A protein surface that mixes exposed nonpolar groups with charged ones poses a double problem: a binder has to cover the former while replacing the water it strips from the latter. The site considered here, on a DUF4180 domain-containing protein from Eubacteriales, was of this kind, with methionine, leucine and tyrosine lying among acidic and basic residues on helices and adjoining loops.

The target sequence, possibly a single domain of the protein, was: MKHKILESKDKTKVVRIEDESIVISDEQSFLDLFMTIAYETGENKFIISKDNLTEEFFHLSNKIAGNILQKLINYKMKLAIIGDFSNHESNALNAFIYECNQGNDIFFVESEIEALNRLSNS

The starting design, a minibinder of 65 residues, was: SLEEARREARLIPQLNDFLEYLRTVPSERRRAQFAAVFLRSSRDDITPKVRGEVVSRLIEVINEN

All structures and binding outcomes described here were predicted by computation, not measured. The binder faced the target with its first two helices. Each design made one edit to the parent, meaning the best binder up to that point, and was compared with it.

## Design 1: F34->Q

With F34->Q in helix 2, the predicted association with the target deteriorated sharply. The phenylalanine had rested against target M35 and T36, whereas glutamine reached only M35. A flexible, polar amide was probably a poor substitute for a broad ring over this stretch of helix.

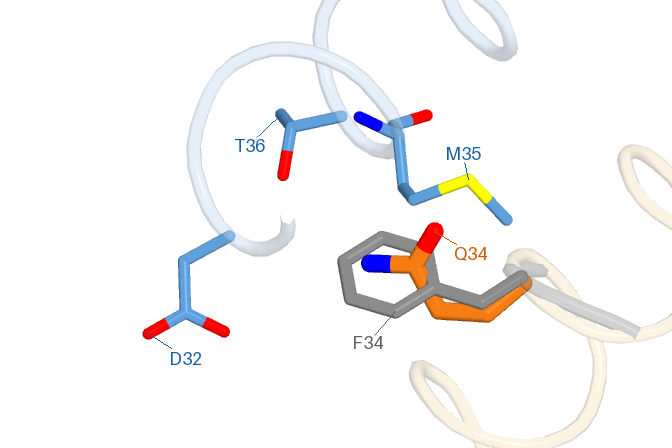
F34->Q is shown with the old side chain in gray, the new one in orange, and target D32, M35 and T36 in blue. Only one of the repeated predictions is pictured each time, with dashes for its possible hydrogen bonds; only those that persist from model to model count as bonds in the text.

## Design 2: R40->H

The R40->H variant, modelled with the target, seemed no different as a binder. In helix 2, arginine had hydrogen-bonded to the backbone of target A38 and lain against G42, while histidine found no lasting partner. Those contacts apparently contributed little, and the parent was kept.

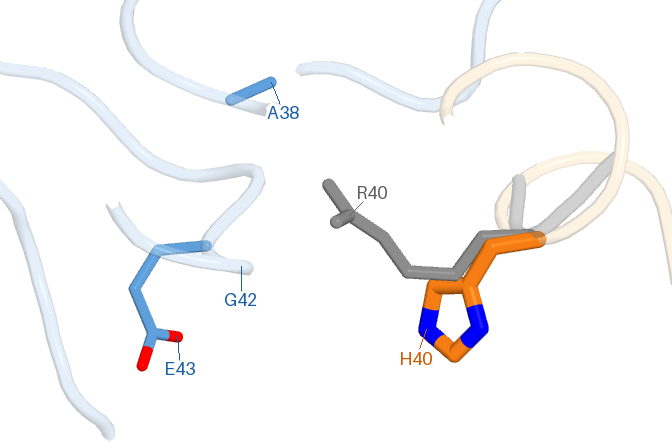
R40->H is shown near target A38, G42 and E43.

## Design 3: Q33->I

Following Q33->I in helix 2, the complex showed severely impaired binding in the prediction. Glutamine had leaned on target Y39, but the variant could not be placed reliably, so its contacts offered no explanation. One possibility was that a branched side chain fitted poorly beside that ring.

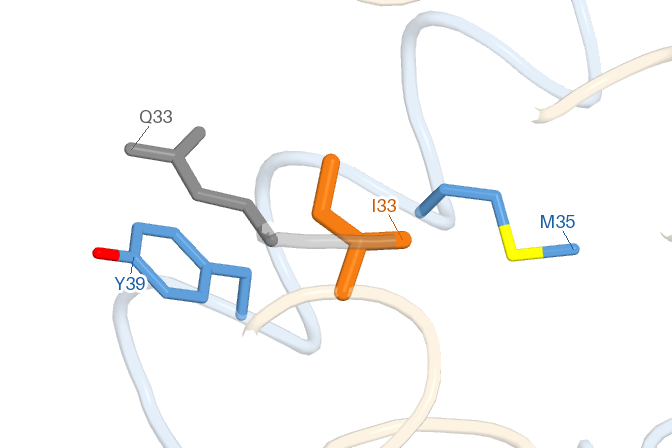
Q33->I is shown with target M35 and Y39.

## Design 4: Y21->V

Compared with the parent, Y21->V in helix 1 was predicted to bind less well. Tyrosine had covered target L31 and M35 and hydrogen-bonded to D32, and valine retained only L31. Binder A36 now met target Y39, but binder F34 lost target T36. Valine seemed too short to span the nonpolar patch and had no hydroxyl to offer the acid.

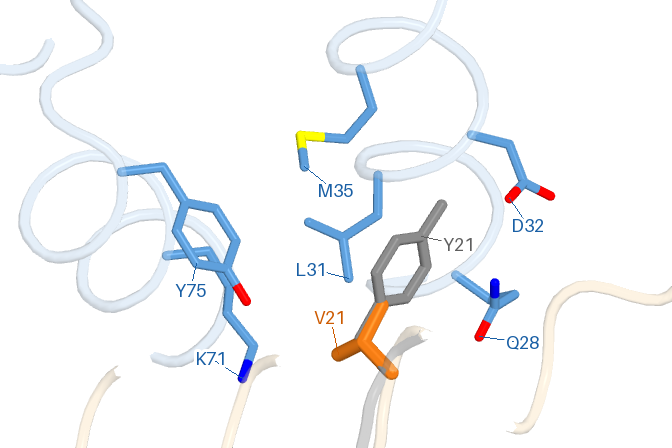
Y21->V is shown among target residues including L31, D32 and M35.

## Design 5: Q14->V

The Q14->V edit in helix 1 gave a gain in predicted affinity. Glutamine had touched only target N74, whereas valine lay against both N74 and Y75, although binder S41 drew back from target K76. A compact nonpolar group plausibly suited the tyrosine ring and cost less to remove from water than an amide. This design became the parent.

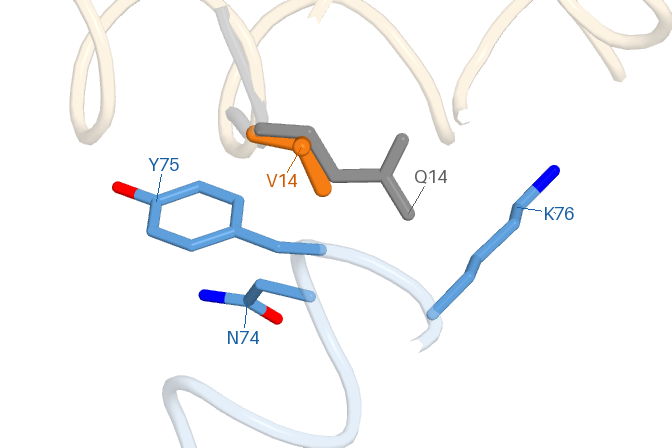
Q14->V is shown beside target N74, Y75 and K76.

## Design 6: S41->L

S41->L in helix 2 greatly weakened predicted binding. Serine had only grazed target Y75 and K76, and no trustworthy arrangement emerged for the leucine variant. The cause remained uncertain, though a purely nonpolar side chain may have been ill suited to the backbone groups where the target helix gave way to a loop.

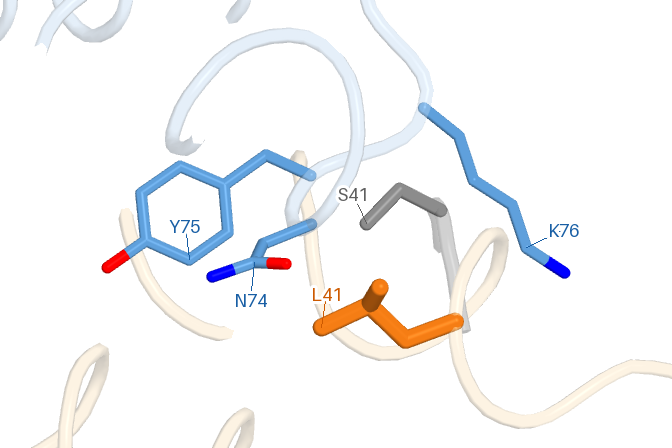
S41->L is shown with target N74, Y75 and K76.

## Design 7: F18->M

With F18->M in helix 1, the modelled association seemed to hold. Methionine reproduced the packing of phenylalanine against target M35 and Y75, and the binder backbone kept its hydrogen bond to Y75. Nonpolar bulk appeared sufficient here without a ring, but the edit brought no advantage and was not carried forward.

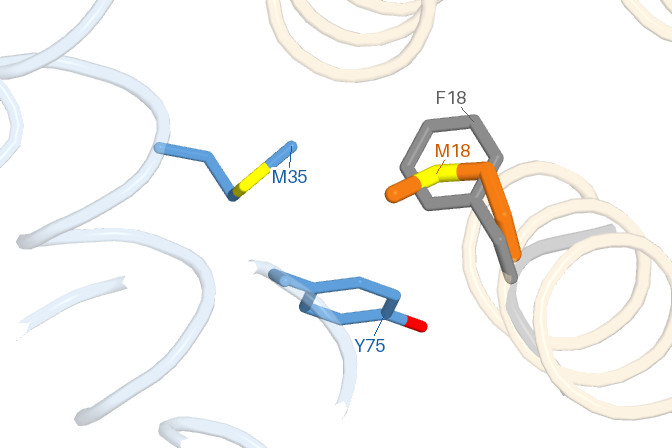
F18->M is shown with target M35 and Y75.

## Design 8: F34->L

The F34->L variant was modelled as a much weaker binder. Like glutamine before it, leucine kept target M35 and lost T36. Binder V14 also parted from target Y75, while binder Y21 picked up target Q28. Hydrophobicity alone thus seemed insufficient at position 34, where the reach and flat shape of the ring probably mattered.

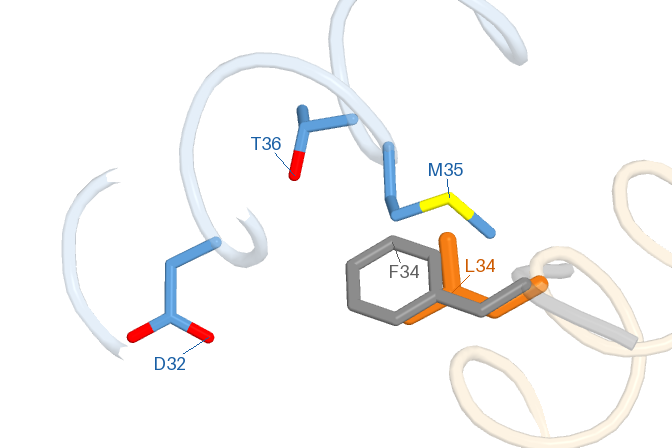
F34->L is shown against target D32, M35 and T36.

## Design 9: D45->H

Following D45->H in helix 2, computed binding was impaired. Aspartate had formed a salt bridge with target K76, which the largely neutral histidine merely brushed. Binder S41 settled against K76, and binder V14 lost target Y75. Removal of the charge pair was the simplest reading of the decline.

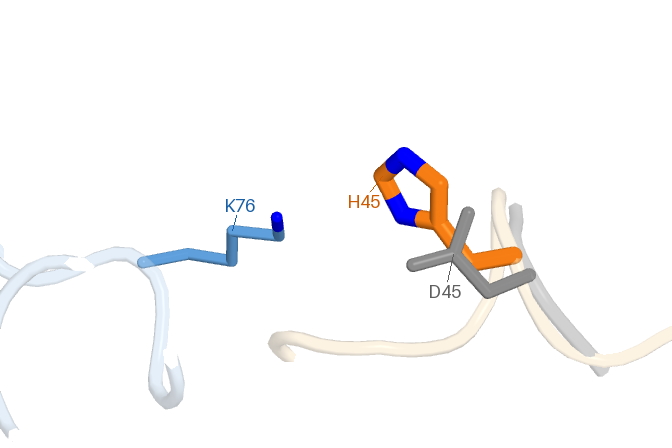
D45->H is shown next to target K76.

## Design 10: Y21->R

Set against the parent, Y21->R fared worse in predicted binding. Arginine gave up the tyrosine's contacts with target L31, M35 and D32 for a salt bridge to E27, and brought its positive charge close to K71. Binder F34 and S41 gained contact with target D32 and K76, respectively, but target Y75 lost both its packing with binder V14 and its hydrogen bond to the F18 backbone. The new ion pair apparently could not offset the repulsion and lost nonpolar cover.

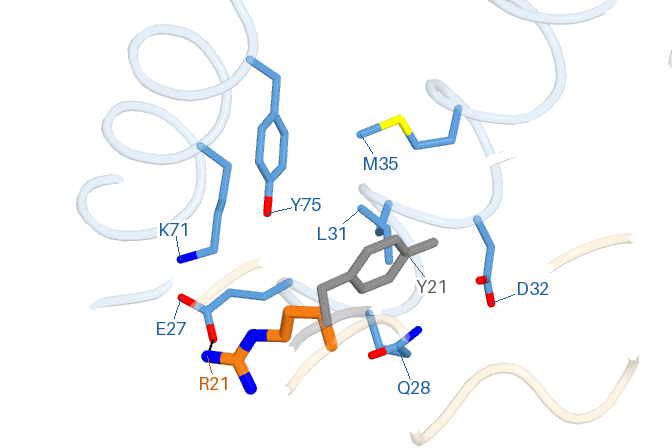
Y21->R is shown among target residues including E27, L31, D32, M35 and K71.

## Design 11: F34->Y

The F34->Y edit left predicted affinity level with that of the parent. Tyrosine preserved the packing against target M35 and T36 and added hydrogen bonds to T36 and the D32 backbone, while binder R30 lost its own bond to T36. This supported a need for an aromatic ring, with the hydroxyl perhaps only trading one polar interaction for others. The parent retained phenylalanine.

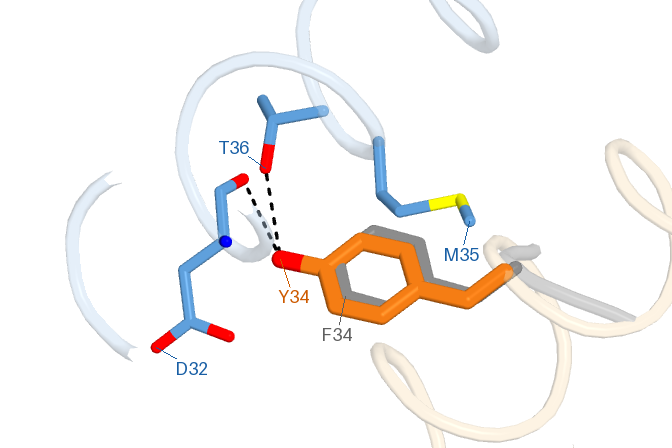
F34->Y is shown with target D32, M35 and T36.

## Design 12: V37->L

V37->L in helix 2 weakened modelled binding by a wide margin. Leucine touched the same target residues as valine, namely M35, A38 and Y39, yet binder R40 lost target A38 and G42, and binder V14 lost target Y75. The larger side chain may have acted as a wedge in a space that valine already filled, shifting the binder as a whole.

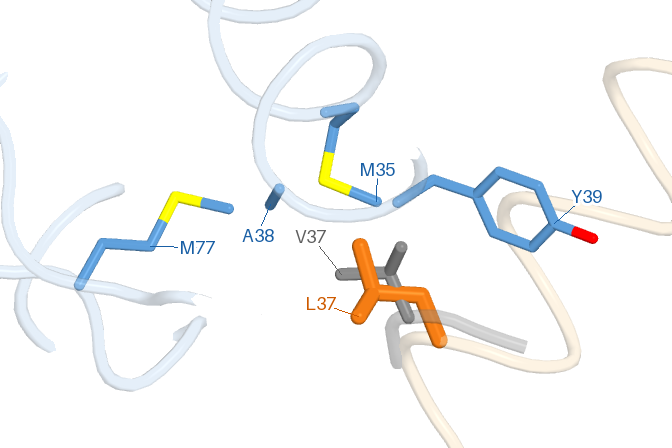
V37->L is shown with target M35, A38, Y39 and M77.

## Design 13: R40->E

With R40->E, the predicted association was essentially maintained. Glutamate made no persistent contact, giving up the arginine's interactions with target G42 and the A38 backbone. Since both histidine and a reversal of charge were tolerated, this position seemed peripheral to binding. The parent stayed unchanged.

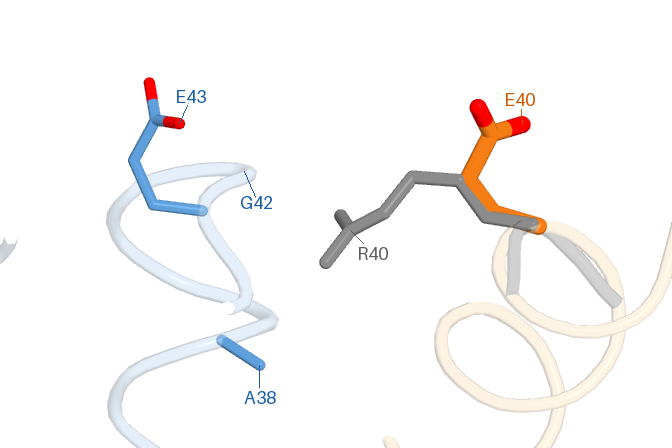
R40->E is shown near target A38, G42 and E43.

## Design 14: S41->Q

The S41->Q variant, modelled in the complex, appeared to be a stronger binder. Where serine had scarcely reached target Y75 and K76, glutamine hydrogen-bonded to the backbone of both and rested against N44. Binder Y21 gained contact with target Q28 and binder R40 bonded to the backbone of target E43, although the binder's F18 backbone lost its bond to Y75. Given the result with leucine, the benefit probably came from length combined with a polar tip. The edit joined V14 in the new parent.

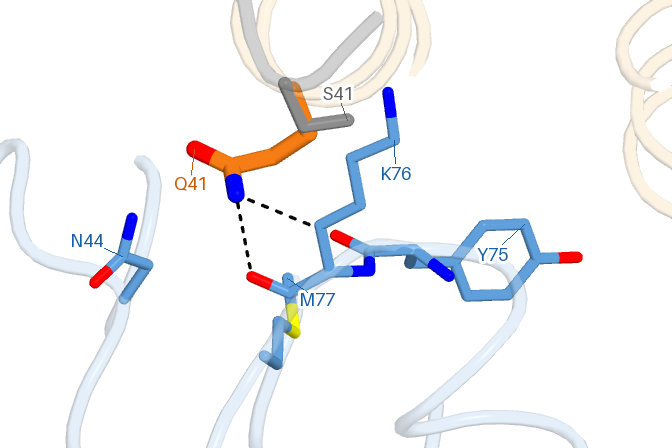
S41->Q is shown with target N44, Y75, K76 and M77.

## Design 15: R30->K

Following R30->K in helix 2, predicted binding was about the same. Lysine kept the positive charge but dropped the hydrogen bond to target T36 and made no stable replacement. That bond was seemingly dispensable, perhaps because water could serve as well, and the edit was not retained.

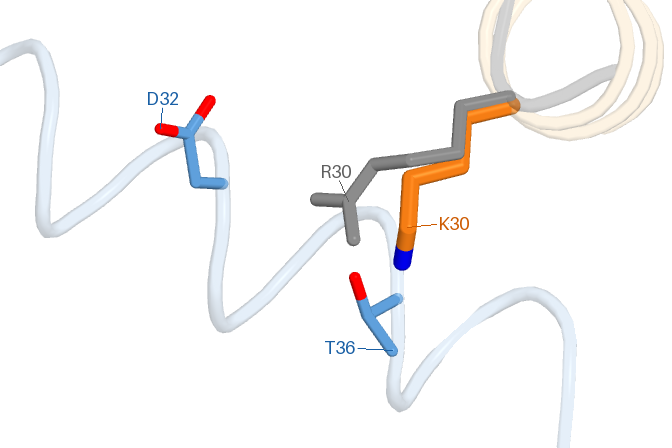
R30->K is shown near target D32 and T36.

## Design 16: R43->K

Relative to the parent, R43->K in helix 2 was computed to be equivalent. Neither side chain engaged the target consistently, so an exchange that conserved charge presumably had little to disturb. Arginine stayed in place.

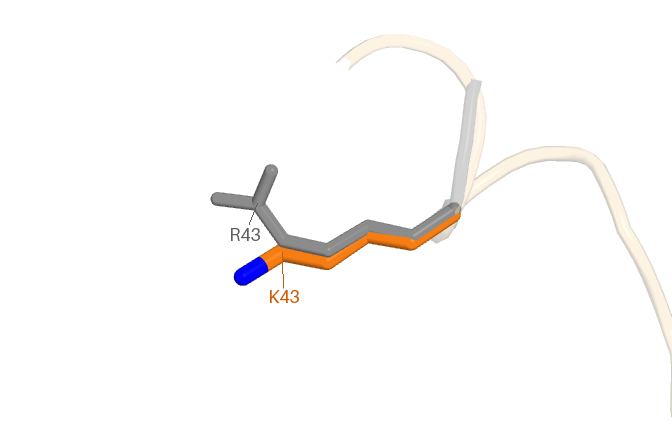
R43->K is shown with no target residue close enough to be drawn.

## Design 17: V14->Y

The V14->Y edit brought a loss of predicted affinity. Tyrosine still lay against target N74 and Y75 and added a hydrogen bond to the N74 backbone. However, Y75 lost its hydrogen bond with binder D17 and its packing with binder F38. The bulky ring probably disturbed an arrangement around Y75 that valine had left intact.

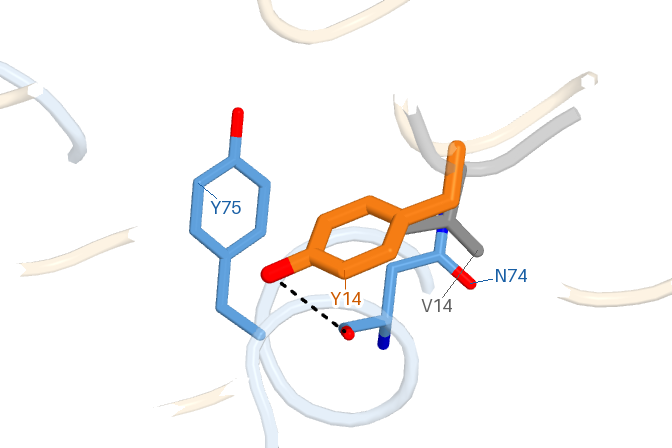
V14->Y is shown beside target N74 and Y75.

## Design 18: A36->E

A36->E in helix 2 had no appreciable effect on predicted binding. Alanine had made no regular contact, and glutamate only skimmed target Y39, suggesting a position at the rim where a charge could stay solvated. The edit was not adopted.

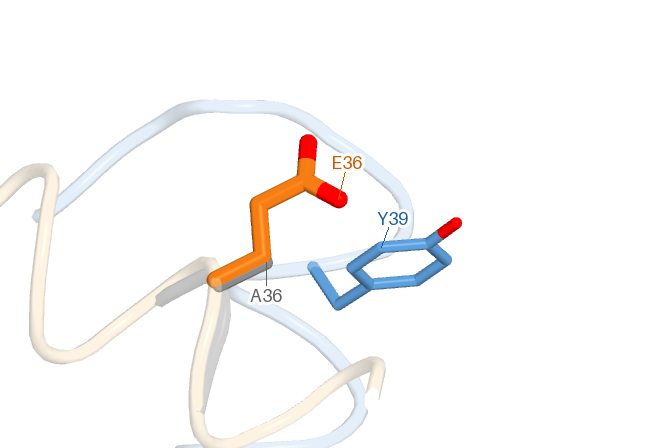
A36->E is shown near target Y39.

## The preferences of the site

The best design overall combined Q14->V and S41->Q. It was predicted to bind far better than the starting design, with a confidently modelled interface.

Its sequence was: SLEEARREARLIPVLNDFLEYLRTVPSERRRAQFAAVFLRQSRDDITPKVRGEVVSRLIEVINEN

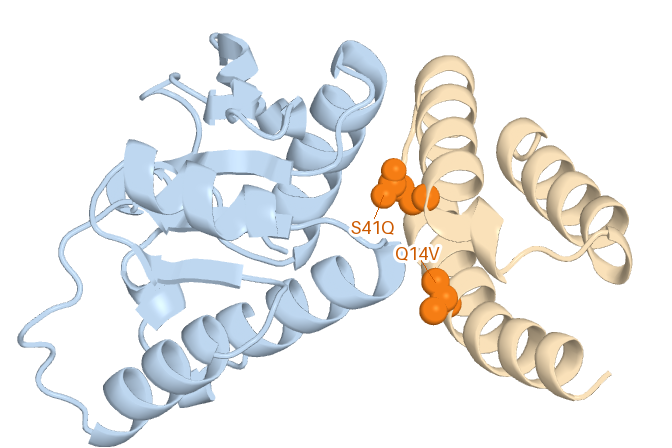
The whole final complex is shown with the target in pale blue, the binder in pale orange, and the side chains from Q14->V and S41->Q as orange spheres.

The predictions favored a closely fitted nonpolar centre over target M35, T36, A38 and Y39. On the binder, this meant an aromatic ring at position 34, either phenylalanine or tyrosine, and a compact valine at 37. Position 18 accepted phenylalanine or methionine against target M35 and Y75. Tyrosine was preferred at 21, where it covered target L31 and hydrogen-bonded to D32, and a small nonpolar residue at 14 complemented target Y75 alongside binder D17 and F38.

Around that centre, the predictions favored polar side chains: glutamine at 41 to reach the backbone of target Y75 and K76, aspartate at 45 to pair with K76, and glutamine over isoleucine at 33, beside target Y39. Binder positions 30, 36, 40 and 43 tolerated the substitutions tried. The changes to avoid, by the same predictions, were removing the ring at 21 or 34, adding bulk at 14 or 37, placing branched hydrocarbon side chains at 33 or 41, and giving up the negative charge at 45.